Interviewer: The target is a pentapeptide repeat-containing protein from Enterobacterales.

Target sequence: MAGSGMIYVNKDFSKVRLKDKKFENLTFQDCTFSHCYFDGICLRECDFENCTFQSCSVNNVKHAFLKITDCAFSHSLIQGIDLAGIAFPHYFSLRECRLVCVDFTGLQLRKSTFTSSAFTDCAFEECNLSSADFSGSTFNLTEFRHSDLTGSDYSGTEGLDLNHHINEVKNIRIPQDAGIRILKRMGITIS

Starting minibinder: MTEEEKEYQEAYNEAKKQAKKEGYKLKPDFLEKLKQDPYLVLDAQVYAQGVGDIPDSVKKEIE

Predicted starting complex, target first:
């Protein structure tokens, strides 16, 4: 397929809008994506390394053999993406993002930074989120299940509802309302 | 014009501007090819930055 196997190094992509397109065997290293809109794209054997996504909208992405390493998303909308099954290592950060219907199942996200971001209908199942930073984030219809949350920071969050029976919660930092929800789950009412 | 069509037009305009600076002219159907070939969209962006070699996919579109 024409263009297959292309590698882009230190390139800037601005205001790229792609809908219902398929890409195969592309590598992006040290690239910046700004004000881009991607909807319904399919990524096969694509690799993103040390890339920055700023003010982007990334929607309904399908993938096979996708790699994401040391990528940073800021001020972006990310929705309708199943990240379960992406290959390790998979490191990325989120700052001031909105995530909707994103599945993080099985990811190794130790020390990840997911700050000031809104999570709606997202799933964190069987994740390693130890020492992760969720400070300032909001959660709606978003569950943590069977995950290691040891030492993670939820300061200033809203809507956090943790089930301590099915997650490791040692040394977490949580806001008062989340702590009250945990106590309520234990059968303790605070008035 | 839809937002998608505006973005293709903008990408075309930037590539055309770069081609003109270099003494080239893009084939008349370049815009339609951008709409059909997502790889060309990426390479046109690279070309419009004016550094390095002309991407092969863009070279094919120069008259």

Designer: All structures and binding outcomes here are computed predictions, not measurements.

Interviewer: The first trial changes the binder's valine 46 to isoleucine. What happens?

Designer: Val46, on the third helix, rests against the target's Tyr8, Lys11 and Phe13. The mutation is predicted to destabilize the complex, and no reliable binding pose emerges. A larger side chain branched next to the backbone may fit poorly here.

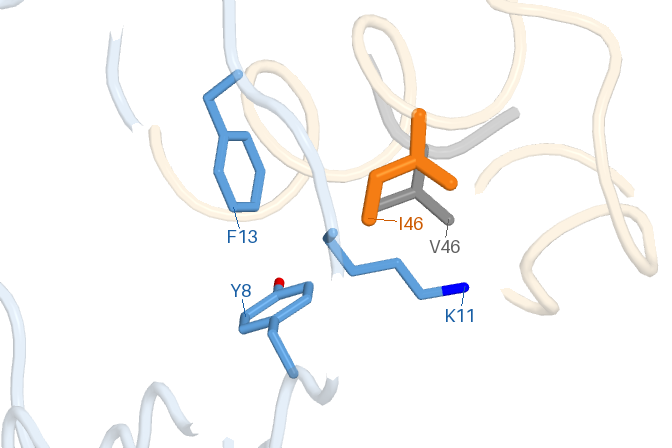
Valine 46 to isoleucine beside Tyr8, Lys11 and Phe13, with the old side chain gray, the new one orange and target residues blue. Dashes in these pictures mark polar contacts in a single prediction; the description keeps to bonds found in a majority of the models.

Interviewer: What about proline 38 to phenylalanine with tyrosine 39 to aspartate?

Designer: Both start the binder's third helix. Pro38 touches the target's Lys21 and Phe23, while Tyr39 covers Gly3, Phe23 and Leu26 and hydrogen-bonds to the Glu24 backbone. The pair scores below the starting design, with an uncertain pose. Either extra bulk at 38 or charge against a greasy patch could be responsible.

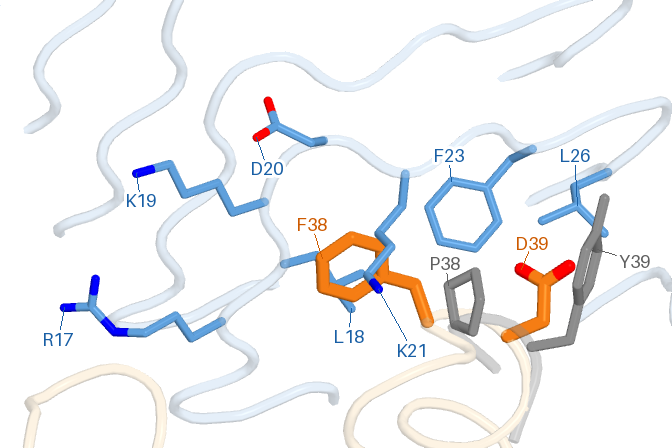
Proline 38 to phenylalanine and tyrosine 39 to aspartate, overlaid on the earlier pose near target Lys21, Phe23 and Leu26.

Interviewer: And alanine 11 to isoleucine with tyrosine 39 to glutamate?

Designer: The binder's Ala11, in the first helix, has no lasting target contact, whereas Tyr39 lies on the target's Phe23 and Leu26. The calculation disfavors this variant and cannot place it confidently. Acid on nonpolar surface is again a suspect, though Ile11 might disturb the binder's own packing.

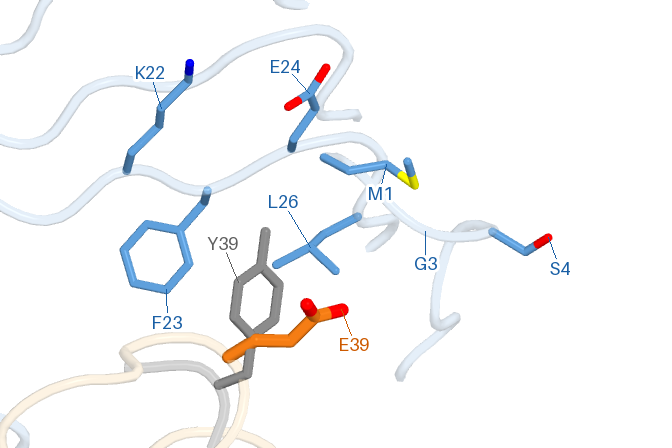
Tyrosine 39 to glutamate near target Gly3, Phe23, Glu24 and Leu26.

Interviewer: How does leucine 42 to valine fare?

Designer: The binder's Leu42 sits among three target rings, Tyr8, Phe13 and Phe23. Valine scores below it and leaves the pose unresolved. The shorter side chain probably cannot fill that aromatic cluster.

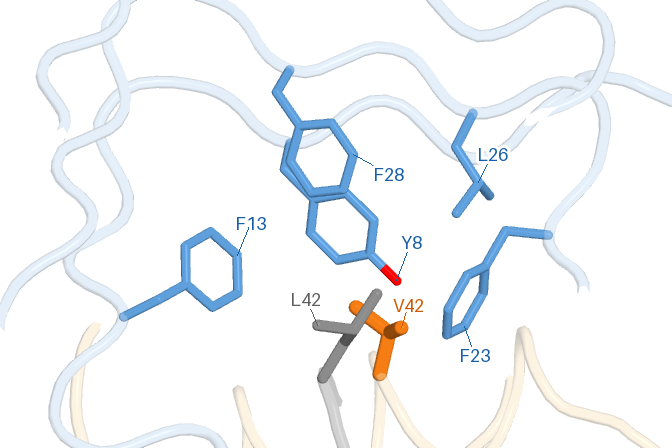
Leucine 42 to valine among target Tyr8, Phe13 and Phe23.

Interviewer: Next come tyrosine 39 to histidine and aspartate 43 to histidine.

Designer: Tyr39 covers the target's Phe23 and Leu26, and Asp43, a helical turn along, hydrogen-bonds to the target's Tyr8. Together the mutations are predicted to destabilize the complex. With no dependable pose, I can only suggest lost nonpolar contact, a lost hydrogen bond, or both.

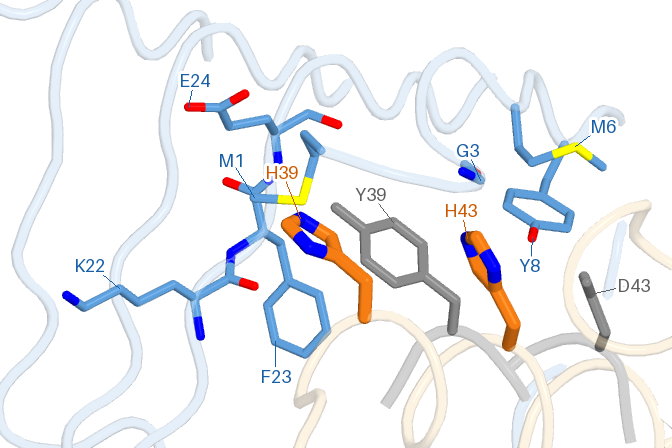
Tyrosine 39 to histidine and aspartate 43 to histidine near target Tyr8, Phe23 and Glu24.

Interviewer: What does glutamate 4 to alanine do?

Designer: Glu4, on the binder's first helix, leans against the target's Arg17. Alanine is disfavored by the calculation, and the binder's placement becomes unclear. An acid near that positive charge may be useful.

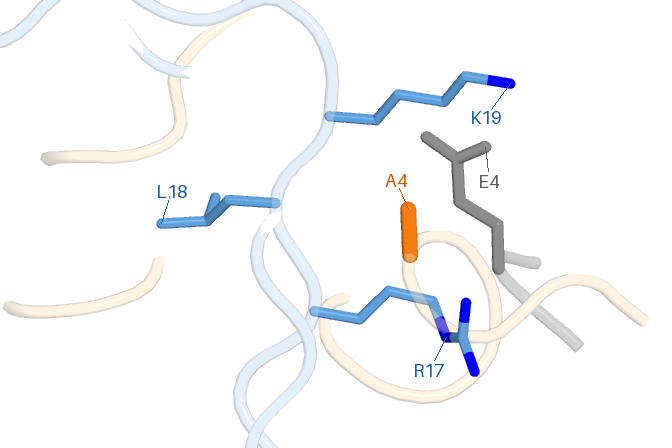
Glutamate 4 to alanine, overlaid on the earlier pose near target Arg17 and Lys19.

Interviewer: Now take tyrosine 39 to isoleucine with valine 46 to leucine.

Designer: Tyr39 meets the target's Gly3, Phe23, Leu26 and Glu24 backbone, and Val46 meets Tyr8, Lys11 and Phe13. This pair is predicted to stabilize the complex and becomes the running best. Ile39 keeps Phe23 and Leu26 but gives up the hydrogen bond, while Leu46 retains valine's partners. The binder's Pro38 also gains the target's Leu18, and Leu42 gains Val16. The helix may sit more snugly, but neither mutation can take the credit alone.

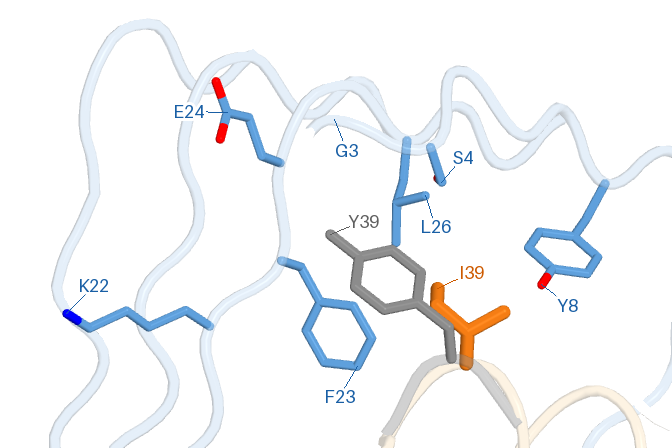
Tyrosine 39 to isoleucine near target Gly3, Phe23 and Leu26.

Interviewer: On that design, what about glutamate 4 to aspartate and glutamine 45 to asparagine?

Designer: Glu4 touches the target's Arg17. Gln45, on the third helix, lies against Phe13 and Ser14 and hydrogen-bonds to the Ser14 backbone. The variant scores far above the running best and replaces it. Asn45 keeps that bond and now rests on Val16, while Asp4 only grazes Lys19. A shorter amide may hold the bond with less flexibility to lose, but the contacts do little to explain so large a gain, and the two effects cannot be separated.

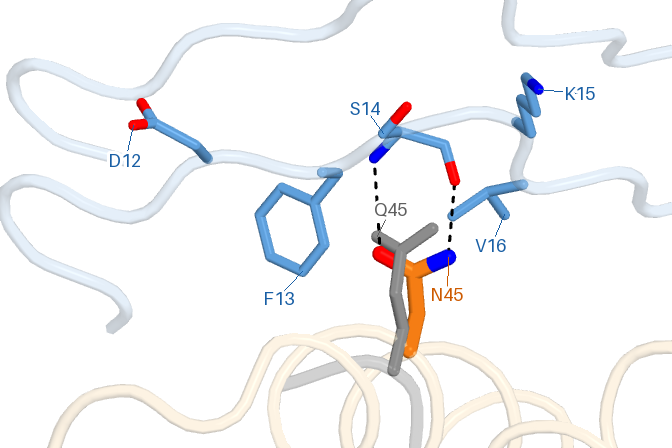
Glutamine 45 to asparagine near target Phe13, Ser14 and Val16.

Interviewer: And glutamate 7 to phenylalanine?

Designer: Glu7, in the binder's first helix, lies against the target's Arg17 and forms a salt bridge with it. The calculation favors phenylalanine, making this the running best. Phe7 contacts both Val16 and Arg17, and the binder's Asp4 takes over the salt bridge. The design seems to gain nonpolar contact while keeping a charge pair.

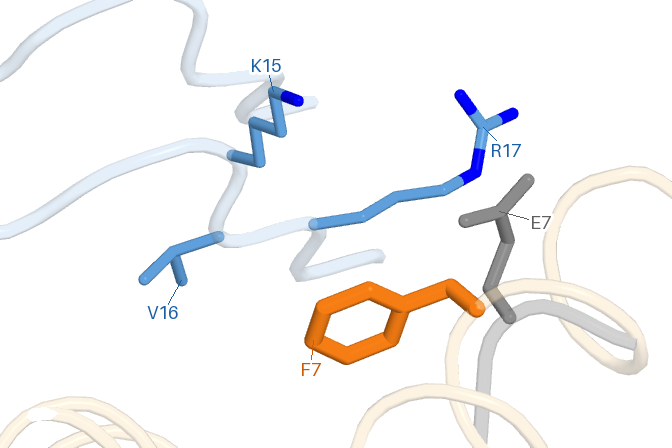
Glutamate 7 to phenylalanine beside target Val16 and Arg17.

Interviewer: What happens with asparagine 45 to aspartate?

Designer: Asn45 bonds to the target's Ser14 backbone and touches Val16. Aspartate scores far below the running best. It shows the same contacts, so these do not explain the drop. Partly burying a charge, near the target's Asp12, could be costly.

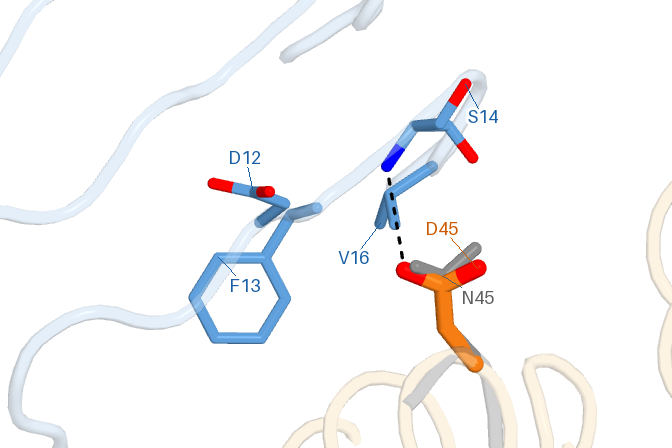
Asparagine 45 to aspartate near target Asp12, Ser14 and Val16.

Interviewer: How about isoleucine 39 to leucine with leucine 46 to phenylalanine?

Designer: In the running best, Ile39 touches the target's Gly3, Phe23 and Leu26, and Leu46 touches Tyr8, Lys11 and Phe13. The pair is predicted to destabilize the complex greatly, and no trustworthy pose remains. Both stay hydrophobic, which suggests that shape matters at one or both sites.

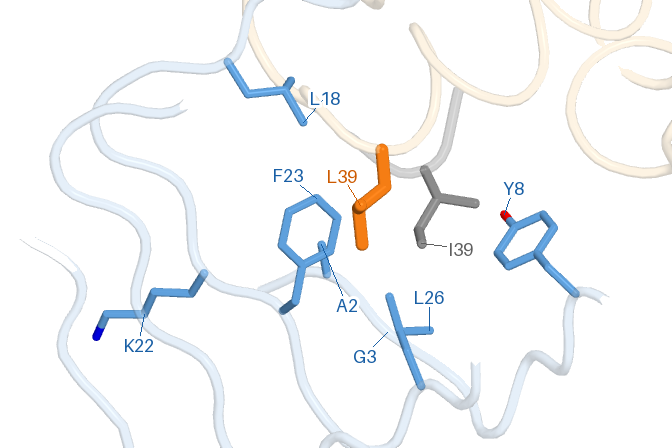
Isoleucine 39 to leucine, overlaid on the earlier pose near target Gly3, Phe23 and Leu26.

Interviewer: Then isoleucine 39 to methionine with glutamine 49 to tryptophan?

Designer: Ile39 sits on the target's Phe23 and Leu26, while Gln49, further along the helix, hydrogen-bonds to the Asp12 backbone. The calculation strongly disfavors the combination and settles on no clear pose. Flexible methionine may pack less well, or bulky tryptophan may break the backbone bond.

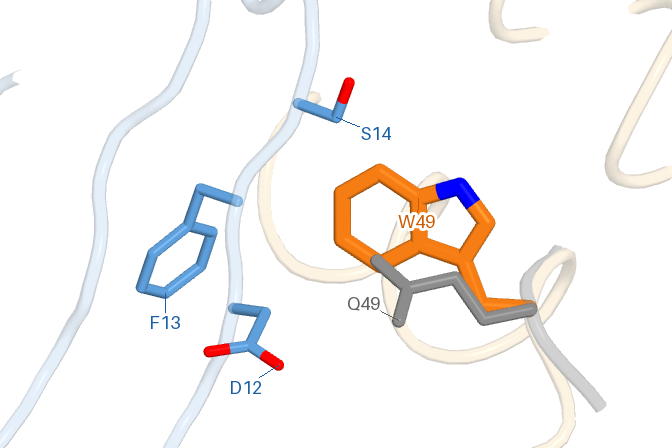
Glutamine 49 to tryptophan, overlaid on the earlier pose near target Asp12, Phe13 and Ser14.

Interviewer: What if isoleucine 39 to methionine comes with lysine 35 to alanine?

Designer: Ile39 covers the same patch, and Lys35, in the binder's second helix, hydrogen-bonds through its backbone to the target's Lys21. This scores far below the running best, again without a secure pose. Alanine could keep a backbone bond, so suspicion falls on methionine, although no trial tests it alone.

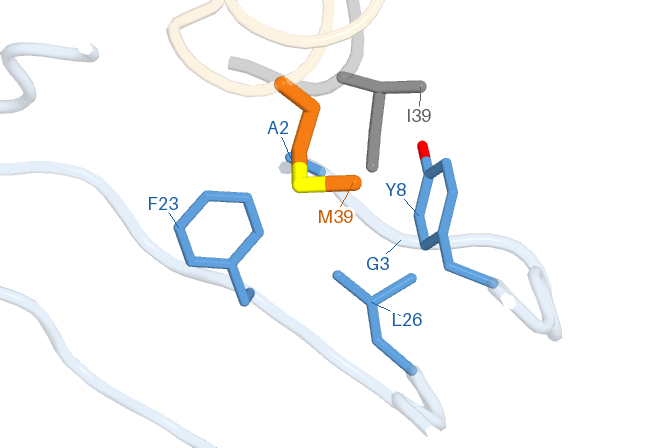
Isoleucine 39 to methionine, overlaid on the earlier pose near target Gly3, Phe23 and Leu26.

Interviewer: Consider phenylalanine 7 to leucine with lysine 35 to proline.

Designer: Phe7 spans the target's Val16 and Arg17, and Lys35 makes its backbone bond to Lys21. A large destabilization of the complex is predicted. Leu7 keeps Arg17 but loses Val16, while Pro35 preserves the bond. The missing ring may matter, or proline may strain the second helix.

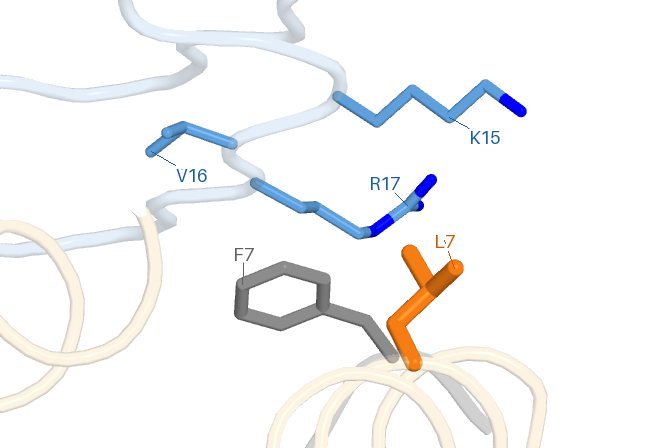
Phenylalanine 7 to leucine beside target Val16 and Arg17.

Interviewer: And leucine 46 to isoleucine?

Designer: Leu46 nestles against the target's Tyr8, Lys11 and Phe13. Its isomer is heavily disfavored by the calculation, with the pose left in doubt. Size is unchanged, so shape is the likely cause, in keeping with the first trial.

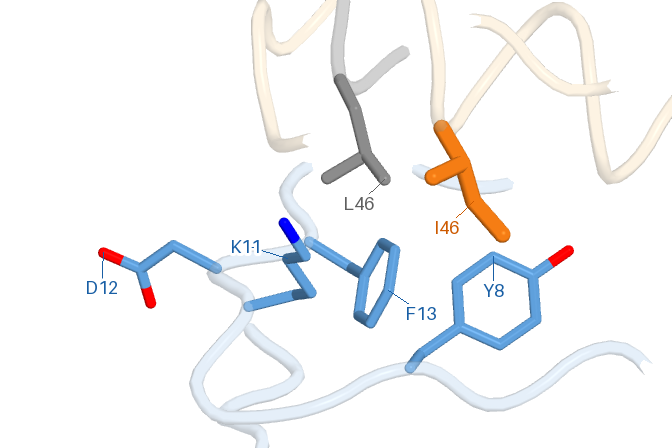
Leucine 46 to isoleucine beside target Tyr8, Lys11 and Phe13.

Interviewer: What does isoleucine 39 to phenylalanine give?

Designer: Ile39 contacts the target's Gly3, Phe23 and Leu26. Phenylalanine scores far below it, despite keeping those partners and adding Ala2 and Met6. The contacts alone do not account for this, though a ring may be too bulky for the helix to seat well.

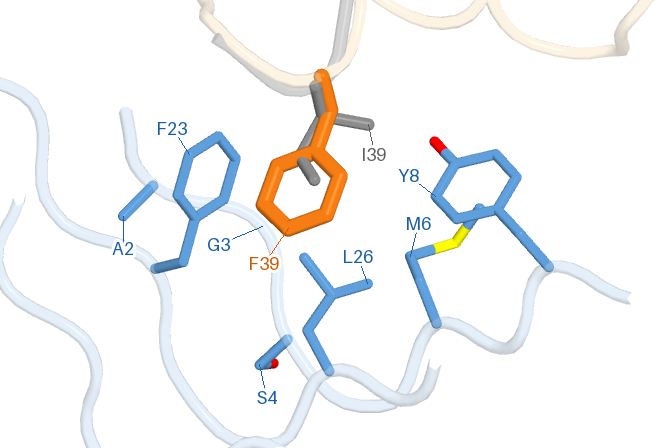
Isoleucine 39 to phenylalanine near target Ala2, Met6, Phe23 and Leu26.

Interviewer: How do phenylalanine 7 to glutamate and asparagine 45 to alanine fare?

Designer: Both residues touch the target's Val16, with Phe7 also on Arg17 and Asn45 bonded to the Ser14 backbone. The calculation disfavors the pair by a wide margin. Glu7 regains the Arg17 salt bridge as the binder's Asp4 loses it, and Ala45 loses the hydrogen bond and only brushes Val16. Uncovering Val16 and giving up that bond may both contribute.

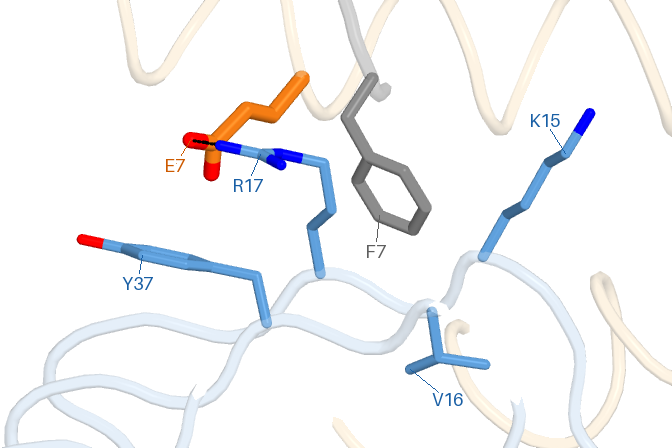
Phenylalanine 7 to glutamate beside target Val16 and Arg17.

Interviewer: And aspartate 43 to glutamate?

Designer: Asp43 hydrogen-bonds to the target's Tyr8. Lengthening it is predicted to destabilize the complex severely. Glu43 keeps the bond and also presses against Tyr8, but the binder's Leu42 loses its contact with that ring. The longer acid may disturb more valuable packing.

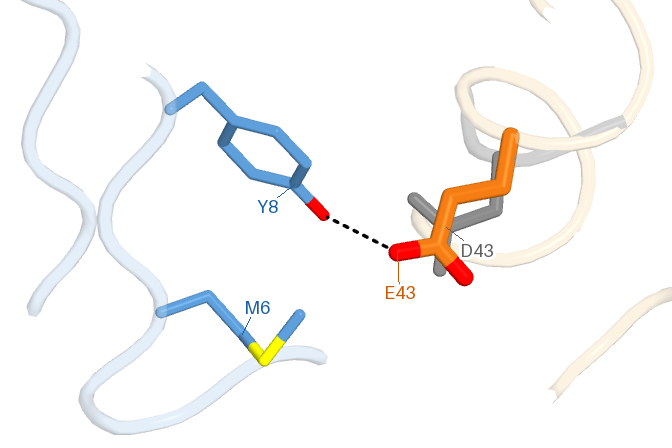
Aspartate 43 to glutamate near target Met6 and Tyr8.

Interviewer: Which design comes out best overall?

Designer: The one from the ninth trial, carrying Asp4, Phe7, Ile39, Asn45 and Leu46. It scores far above the start, and its interface is predicted with confidence.

Final sequence: MTEDEKFYQEAYNEAKKQAKKEGYKLKPDFLEKLKQDPILVLDANLYAQGVGDIPDSVKKEIE

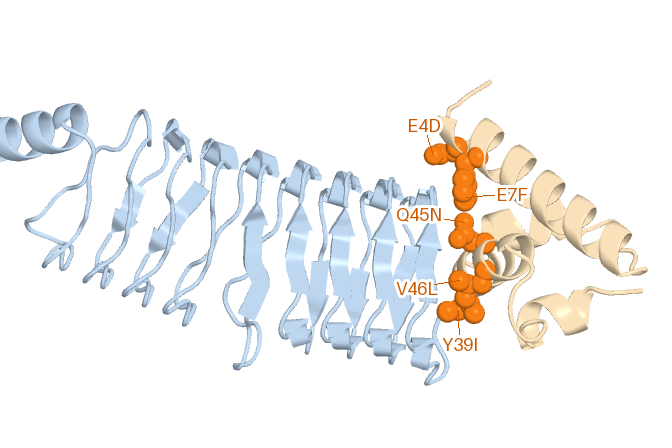
The final complex, with the target pale blue, the binder pale orange and side chains that differ from the start as orange spheres.

Interviewer: So what does this target want from a binder?

Designer: The predictions favor a helix laying closely fitted aliphatic side chains across the target's strands: Ile39 on Phe23 and Leu26, Leu42 among Tyr8, Phe13, Phe23 and Phe28, and Leu46 against Tyr8, Lys11 and Phe13. The binder's Pro38 and Val41 extend that surface to the target's Lys21 and Leu18.

Around it, they favor a short acid at binder position 43 for the target's Tyr8, and neutral amides at 45 and 49 for the Ser14 and Asp12 backbones. On the first helix, they favor an aromatic ring at 7 over the target's Val16 and Arg17, with an acid at 4 pairing with that arginine.

They argue against valine at 42, isoleucine at 46, phenylalanine at 39, glutamate at 43 and aspartate at 45. Polar residues or methionine at 39 also look unpromising, though those appear only alongside other mutations.